# Mutating a minibinder against a GUN4-like domain

The target is a GUN4-like domain-containing protein from Cyanobacteriota.

Target sequence, possibly one domain of the protein: MLRIKSFNTAYLYDDDELEAKDEIFNQYKYALAHIGIDFYREDVQEIILKSIVGMEDALRATIAYWYWKQANSEEFEHPNAFLIKALQEQWKPYNWQDHYLDNSNFKNPCDQWWQDAALHWGYDFRNQWIVDINENDAGEIFIIFSTRNRLSLRVAKQWGWERLKEYILEQSQMMNYF

Starting binder: MKLTAEERLFLIELLRRLQEIAEEEGQPEGFTEEEIEEYFEEFSELYNSGKLKNKKIDAAFFARIREALAAR

Backbone model:
């Protein structure tokens, strides 16, 4: 007869729990951010930390509800409160479809910008002057140029593609004077 | 034998629930396979009204969880 020992080691699962939650969260976080979820709110952080079983379904329920509002040309007015309630009560999505995540607005913003840069400037210019675009631990996104300087994605978006290209060309001309 | 993230979260919560029961009832030697199955079914009903949206709670699911428990 196989027995599974009862043990006072619940704390040994904390890292495994965080890992599994990160796997789930990373699939949905950009969709939820686009929908209007603010992951820096303490109430949102608290309920995500408390959620274990049923977490994925609650995230899916929030995204599926956004699609329903879009189909009815209605605004999703209180997405943070909706998510908190969905996690608290373990709501299940109505008619979830995996292709809901295929929305271009739900993609990793670094990957999306990288692709957009090629569309606006061409692959050769992008590949020549952009070394990387990545997200730091604080959630800030930086573009790293071949000249080794960096620019936040927020500033780059404020400038627009034309002004950003002019900036890059100015930097390249300064290097060529040597 | 690789569990999905949702299956891992379910397993963690089940183990914590079993620990609570053992502490209340003084069962340091653990549980039989039949006892675990009964608690697993009860836990599943409390969580999902007998339903996990993207998986079935059946003999194969029990086998995956039991295998993961035995490896610990």
């Amino acid at each position: 007869m196989l027995r599974i020992k009862s043990f006072n080691t619940a704390y040994l699962y904390d890292d495994d729990e965080l890992e599994a939650k990160d796997e789930i969260f990373n699939q949905y976080k950009y969709a939820l951010a686009h929908i209007g979820i603010d992951f820096y709110r303490e109430d949102v952080q608290e309920i995500i930390l408390k959620s274990i079983v049923g977490m994925e379904d609650a995230l899916r329920a929030t995204i599926a509800y956004w699609y329903w509002k879009q189909a009815n040309s209605e605004e999703f007015e209180h997405p943070n409160a909706f998510l908190i309630k969905a996690l608290q009560e373990q709501w299940k999505p109505y008619n979830w479809q995996d292709h809901y995540l295929d929305n271009s607005n739900f993609k990793n913003p670094c990957d999306q910008w990288w692709q957009d840069a090629a569309l606006h400037w061409g692959y050769d210019f992008r590949n020549q002057w952009i070394v990387d675009i990545n997200e730091n631990d604080a959630g800030e996104i930086f573009i790293i140029f071949s000249t080794r300087n960096r620019l936040s994605l927020r500033v780059a978006k404020q400038w627009g593609w034309e002004r950003l290209k002019e900036y890059i060309l100015e930097q390249s001309q300064m290097m060529n004077y040597f | 034998m690789k569990l999905t993230a949702e299956e891992r979260l379910f397993l963690i919560e089940l183990l914590r629930r079993l620990q609570e029961i053992a502490e209340e009832e003084g069962q340091p030697e653990g549980f039989t396979e039949e006892e675990i199955e009964e608690y697993f079914e009860e836990f599943s009903e409390l969580y999902n009204s007998g339903k996990l949206k993207n998986k079935k709670i059946d003999a194969a699911f029990f086998a995956r969880i039991r295998e993961a428990l035995a490896a610990r």

None of these binders has been made or tested, so every structure and outcome is a prediction.

## Round 1: E41Q and N54D

The starting binder has no reliable pose, so its contacts are unknown. E41Q removes a negative charge from its second helix, and N54D adds one to a loop. The variant ranks about the same and is equally hard to place. The starting design remains the current lead.

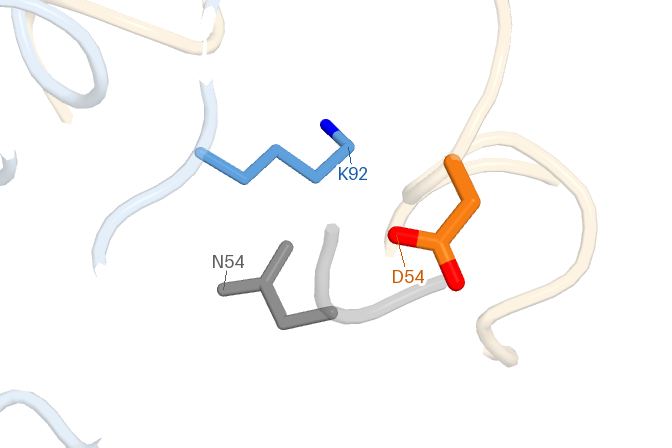
N54D near target K92, with the old binder overlaid on the new pose, the old side chain gray, the new one orange and target residues blue. In every panel, a dashed line is a polar contact in that particular model; only those that persist from model to model count as bonds in the text.

## Round 2: R8M and Y47F

R8M replaces a charged side chain in helix 1 with a nonpolar one, while Y47F removes a hydroxyl in helix 2. Predicted affinity decreases. Both mutations give up hydrogen-bonding groups, but the pose is too uncertain to show whether that matters.

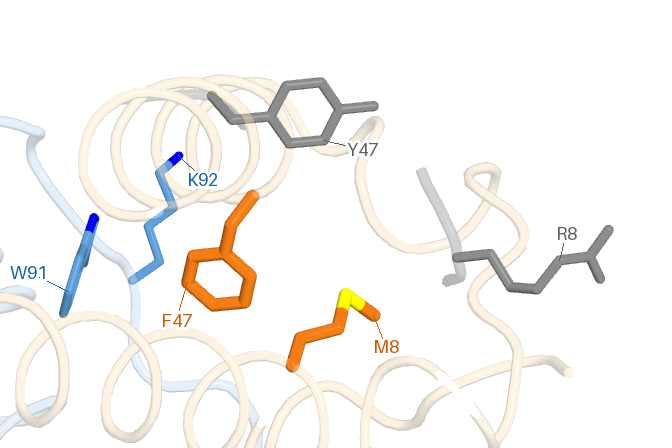
R8M and Y47F in overlay, with target W91 and K92.

## Round 3: R8Q and F10Y

In helix 1, R8Q substitutes a neutral amide and F10Y adds a hydroxyl to an aromatic ring. The pair ranks worse than the current lead, with no dependable contacts to explain why.

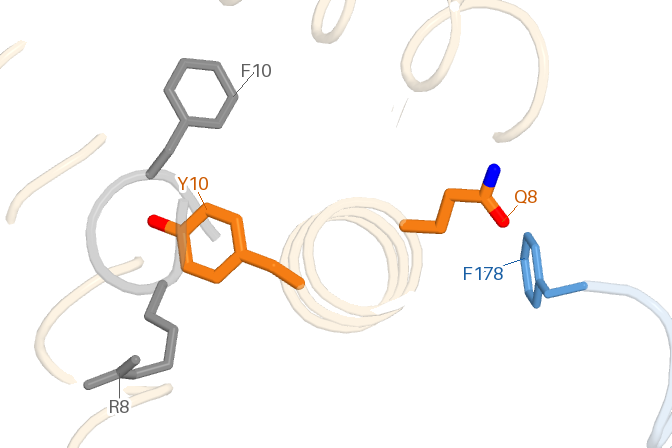
R8Q and F10Y in overlay, with target F178.

## Round 4: L9F and G30M

L9F enlarges a hydrophobic residue in helix 1, and G30M gives a loop glycine a long side chain. Predicted affinity falls. Crowding or a less flexible loop could be responsible, though the binder's placement remains unresolved.

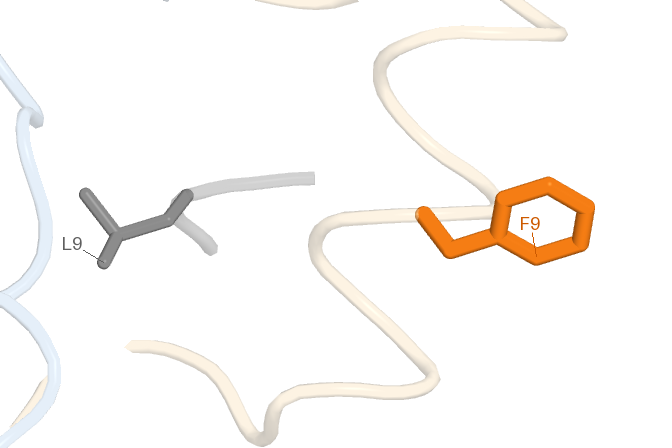
L9F in overlay, with no target residue close enough to draw.

## Round 5: L9F and I12V

L9F now comes with I12V, which shortens a side chain one helical turn away. This variant also ranks worse and lacks a reliable pose. Phenylalanine may be a poor fit at position 9, but neither round tests it alone.

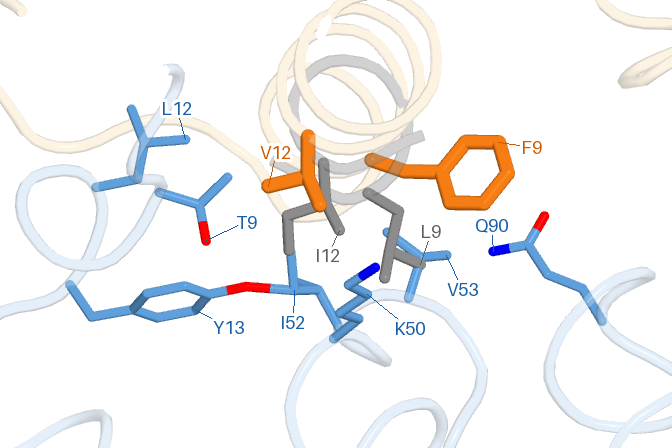
L9F and I12V in overlay, with target residues including L12, Y13, I52 and V53.

## Round 6: E6Q and F10H

Still in helix 1 of the starting design, E6Q turns an acid into an amide and F10H introduces a smaller, polar ring. Predicted affinity increases, and the variant becomes the current lead.

A defined pose emerges. Binder Q6 rests against target G54, E56 and D57, hydrogen bonding to the backbone of the latter two and to the D57 side chain. Binder H10 just grazes target V53. Glutamine plausibly suits this acidic patch because it can donate hydrogen bonds where glutamate would be repelled, although the two mutations' effects cannot be separated.

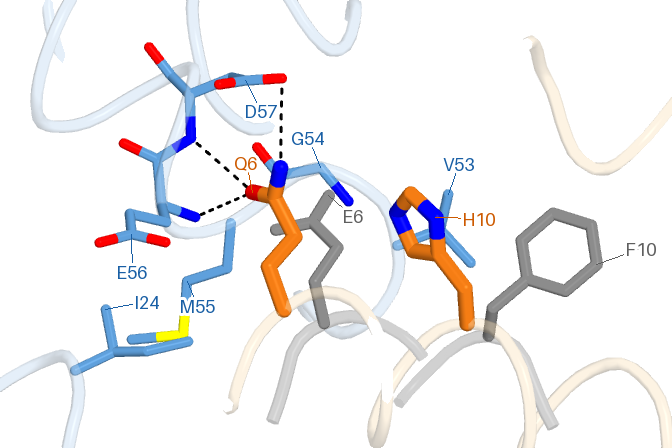
E6Q and F10H beside target I24 and V53 through D57.

## Round 7: Q6N and R16F

Q6N shortens the amide that bonds to target E56 and D57. R16F replaces an arginine that forms salt bridges with target D14 and E17, and both touches target L12 and hydrogen bonds to its backbone.

The variant ranks far worse, and the pose becomes uncertain again. Asparagine may fall short of its partners, and phenylalanine cannot form salt bridges. Either could contribute.

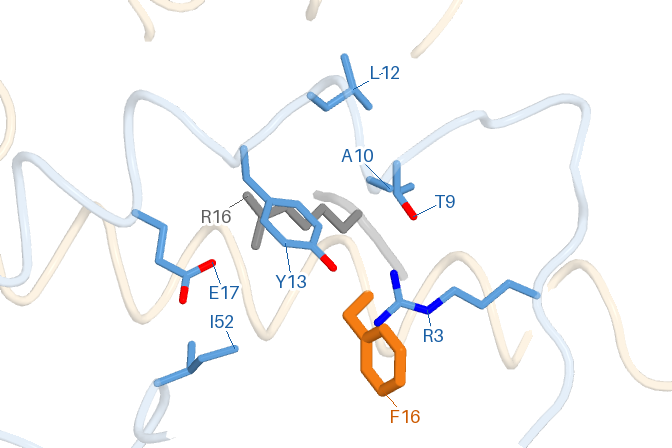
R16F among target residues including L12, Y13 and E17.

## Round 8: Q27K and K56E

Q27K adds a positive charge to a binder loop, and K56E reverses a charge in helix 3. Neither original residue consistently touches the target. The pair ranks better and is carried forward.

The new residues make no lasting contacts either, but the pose shifts. Binder R16 and Q19 gain backbone hydrogen bonds with target T9, binder E33 meets target F7, and binder E20 leaves T9. The contacts do not reveal how the mutations bring this about.

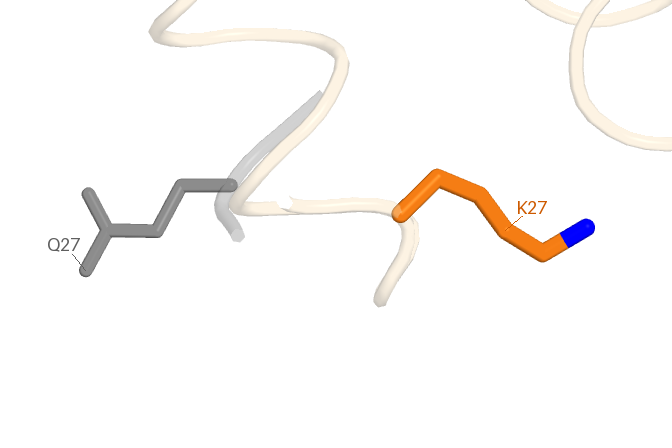
Q27K in overlay, with no target residue within drawing distance.

## Round 9: A5V and H10V

Binder A5 nestles against target A20, E23 and I24, while H10 now leans on target V53. Both become valine. Predicted affinity decreases sharply, leaving no trustworthy pose. Valine's branching is less favorable in a helix, and it may crowd position 5 or remove useful polarity at position 10.

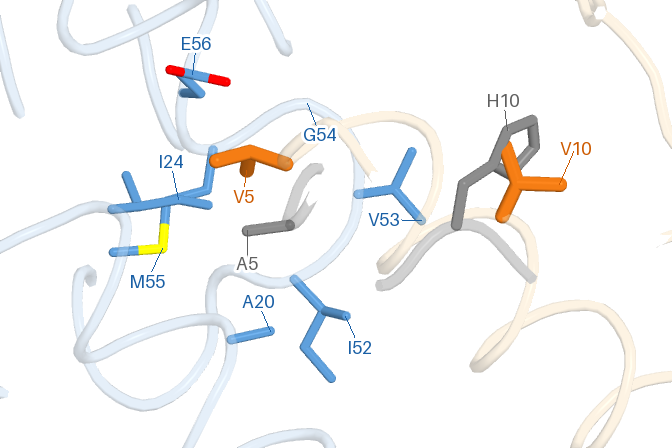
A5V and H10V laid onto the earlier pose, with target residues including A20, I24 and V53.

## Round 10: E13A and Q19A

Two helix 1 residues shrink to alanine: E13, which lies against target I52 and V53, and Q19, which contacts target T9. The result ranks far better and takes over as the current lead.

A13 only brushes I52 and V53, and A19 sits against target I4. As the pose shifts, binder Q6 and H10 gain hydrogen bonds to the backbone of target M55 and G54, respectively, and binder L9 packs against M55. Binder R16 loses its contacts with target T9 and A10. Removing a charge beside hydrophobic residues may let the helix seat better, and alanine also favors helix formation, but the credit belongs to the pair.

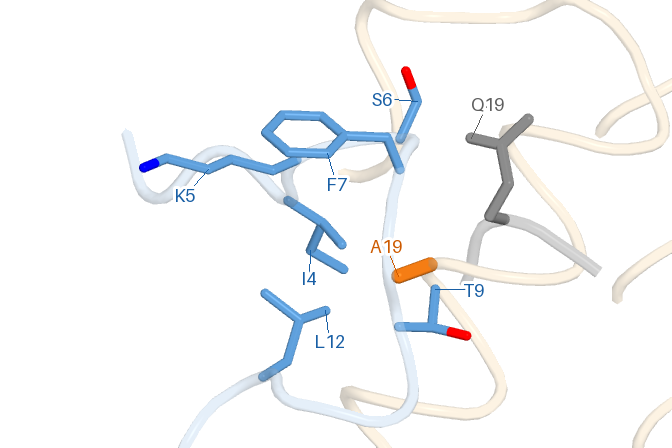
Q19A with target residues including I4, F7 and T9.

## Round 11: L15S and L18P

Binder L15, which packs against target Y13, becomes serine. L18, in slight contact with target I4, becomes proline. A large decrease in predicted affinity follows.

S15 still reaches Y13, but P18 has no stable partner. The shifted binder gains a few contacts while losing the hydrogen bonds to target G54 and M55. Proline probably distorts helix 1, and serine offers the tyrosine less hydrophobic surface.

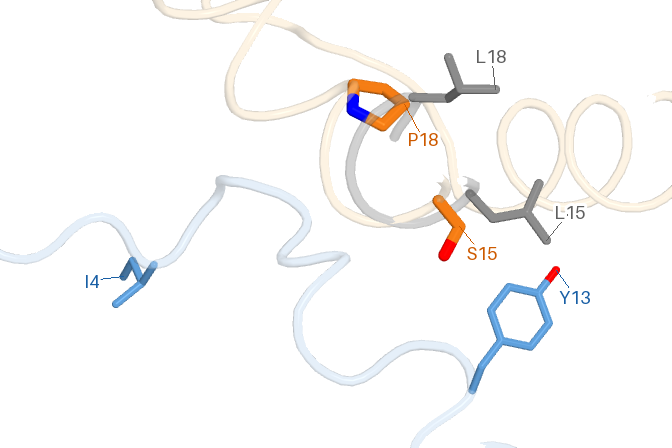
L15S and L18P with target I4 and Y13.

## Round 12: I36E and Y47L

In helix 2, I36E puts a charge on a residue touching target I4. Y47L replaces a tyrosine that lies against target V53, G54 and K92, with a hydrogen bond to D57 and a backbone hydrogen bond with K92. This combination ranks far worse.

E36 barely reaches target M1, and L47 relocates to target I4, L12 and Y13. Its neighbors gain contacts there, but helix 1 loses its hydrogen bonds to target G54 and M55. The original pair likely helps hold the binder's orientation.

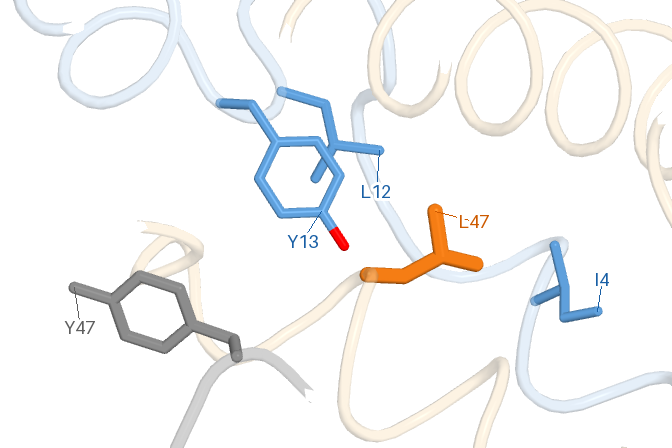
Y47L in overlay, with target I4, L12 and Y13.

## Round 13: R16F and E29K

R16F again replaces the arginine paired with target D14 and E17, while E29K reverses a loop charge that skims target R3. Predicted affinity decreases.

F16 finds target Y13, and K29 has no regular contact. Aromatic packing seems a poor substitute for the salt bridges, consistent with round 7, though neither round isolates R16F.

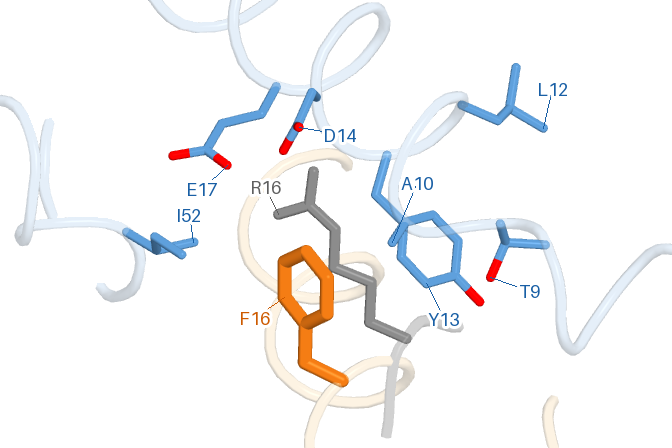
R16F with target residues including Y13, D14 and E17.

## Round 14: H10F and L18A

H10F restores the original ring where histidine touches target V53 and bonds to the G54 backbone. L18A trims the leucine that grazes target I4. Against the current lead, the variant ranks far worse.

F10 keeps the V53 contact but cannot make the hydrogen bond, and A18 loses touch with the target. In the shifted pose, binder L15 gains target F7, but Q6 and L9 lose their hold on target M55. Histidine's bond may help align the helix, although losing L18 could also matter, as in round 11.

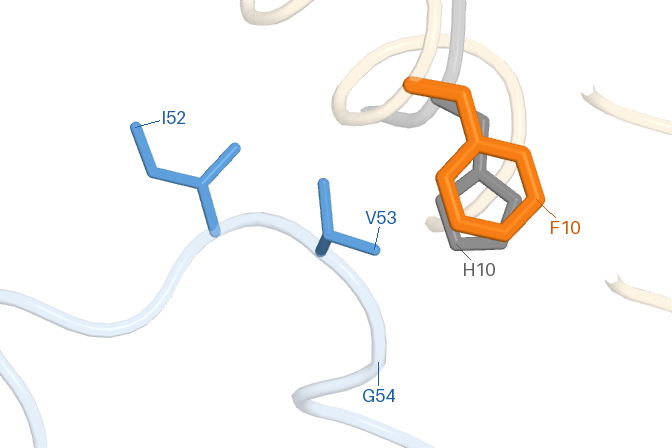
H10F beside target I52, V53 and G54.

## Round 15: E23R and E33L

Binder E23, resting on target F7, becomes arginine, and E33, lightly touching target L2, becomes leucine. Predicted affinity is essentially unchanged, so the current lead stays. R23 makes no persistent contact, while L33 packs against target M1. The loss and gain may offset each other, or both may matter little.

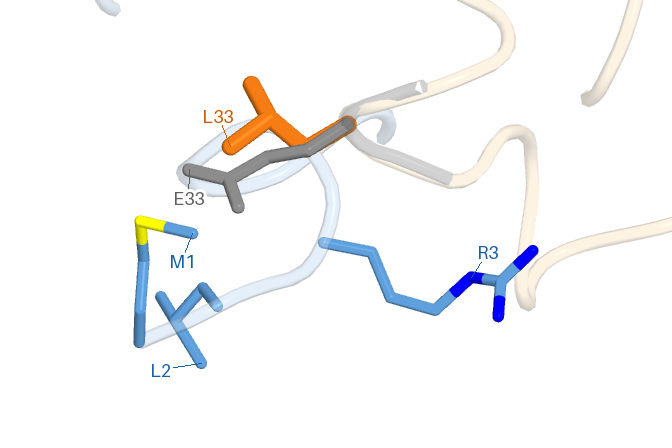
E33L with target M1, L2 and R3.

## What this target wants from a binder

The best design is the one from round 10. It carries E6Q, F10H, E13A, Q19A, Q27K and K56E, ranks far better than the start and has a confidently predicted interface.

Final binder: MKLTAQERLHLIALLRRLAEIAEEEGKPEGFTEEEIEEYFEEFSELYNSGKLKNKEIDAAFFARIREALAAR

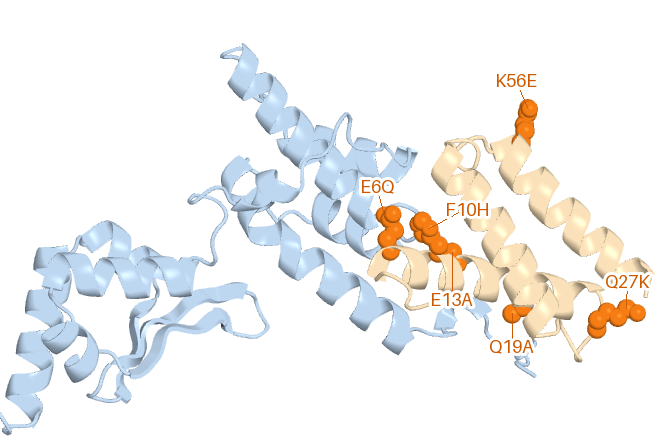
The final complex, with the target pale blue, the binder pale orange and mutated side chains as orange spheres.

The predictions favor an interface carried mainly by helix 1. Glutamine at 6 and histidine at 10 supply hydrogen bonds to target G54 through D57. Arginines meet the target's acids, with binder R8 pairing with E23 and R16 with D14 and E17. Hydrophobic L9, I12 and L15 cover a target surface that includes Y13, I52 and M55, while small alanines suit positions 5, 13 and 19. From helix 2, hydrophobic I36 meets target I4, and Y47 offers both a ring for packing and a hydrogen bond to target D57.

Because the mutations come in pairs, individual preferences remain inferences. With that caveat, the predictions argue against acids at binder positions 6, 13 and 36, nonpolar replacements for H10, R16 or Y47, and proline within the main binding helix.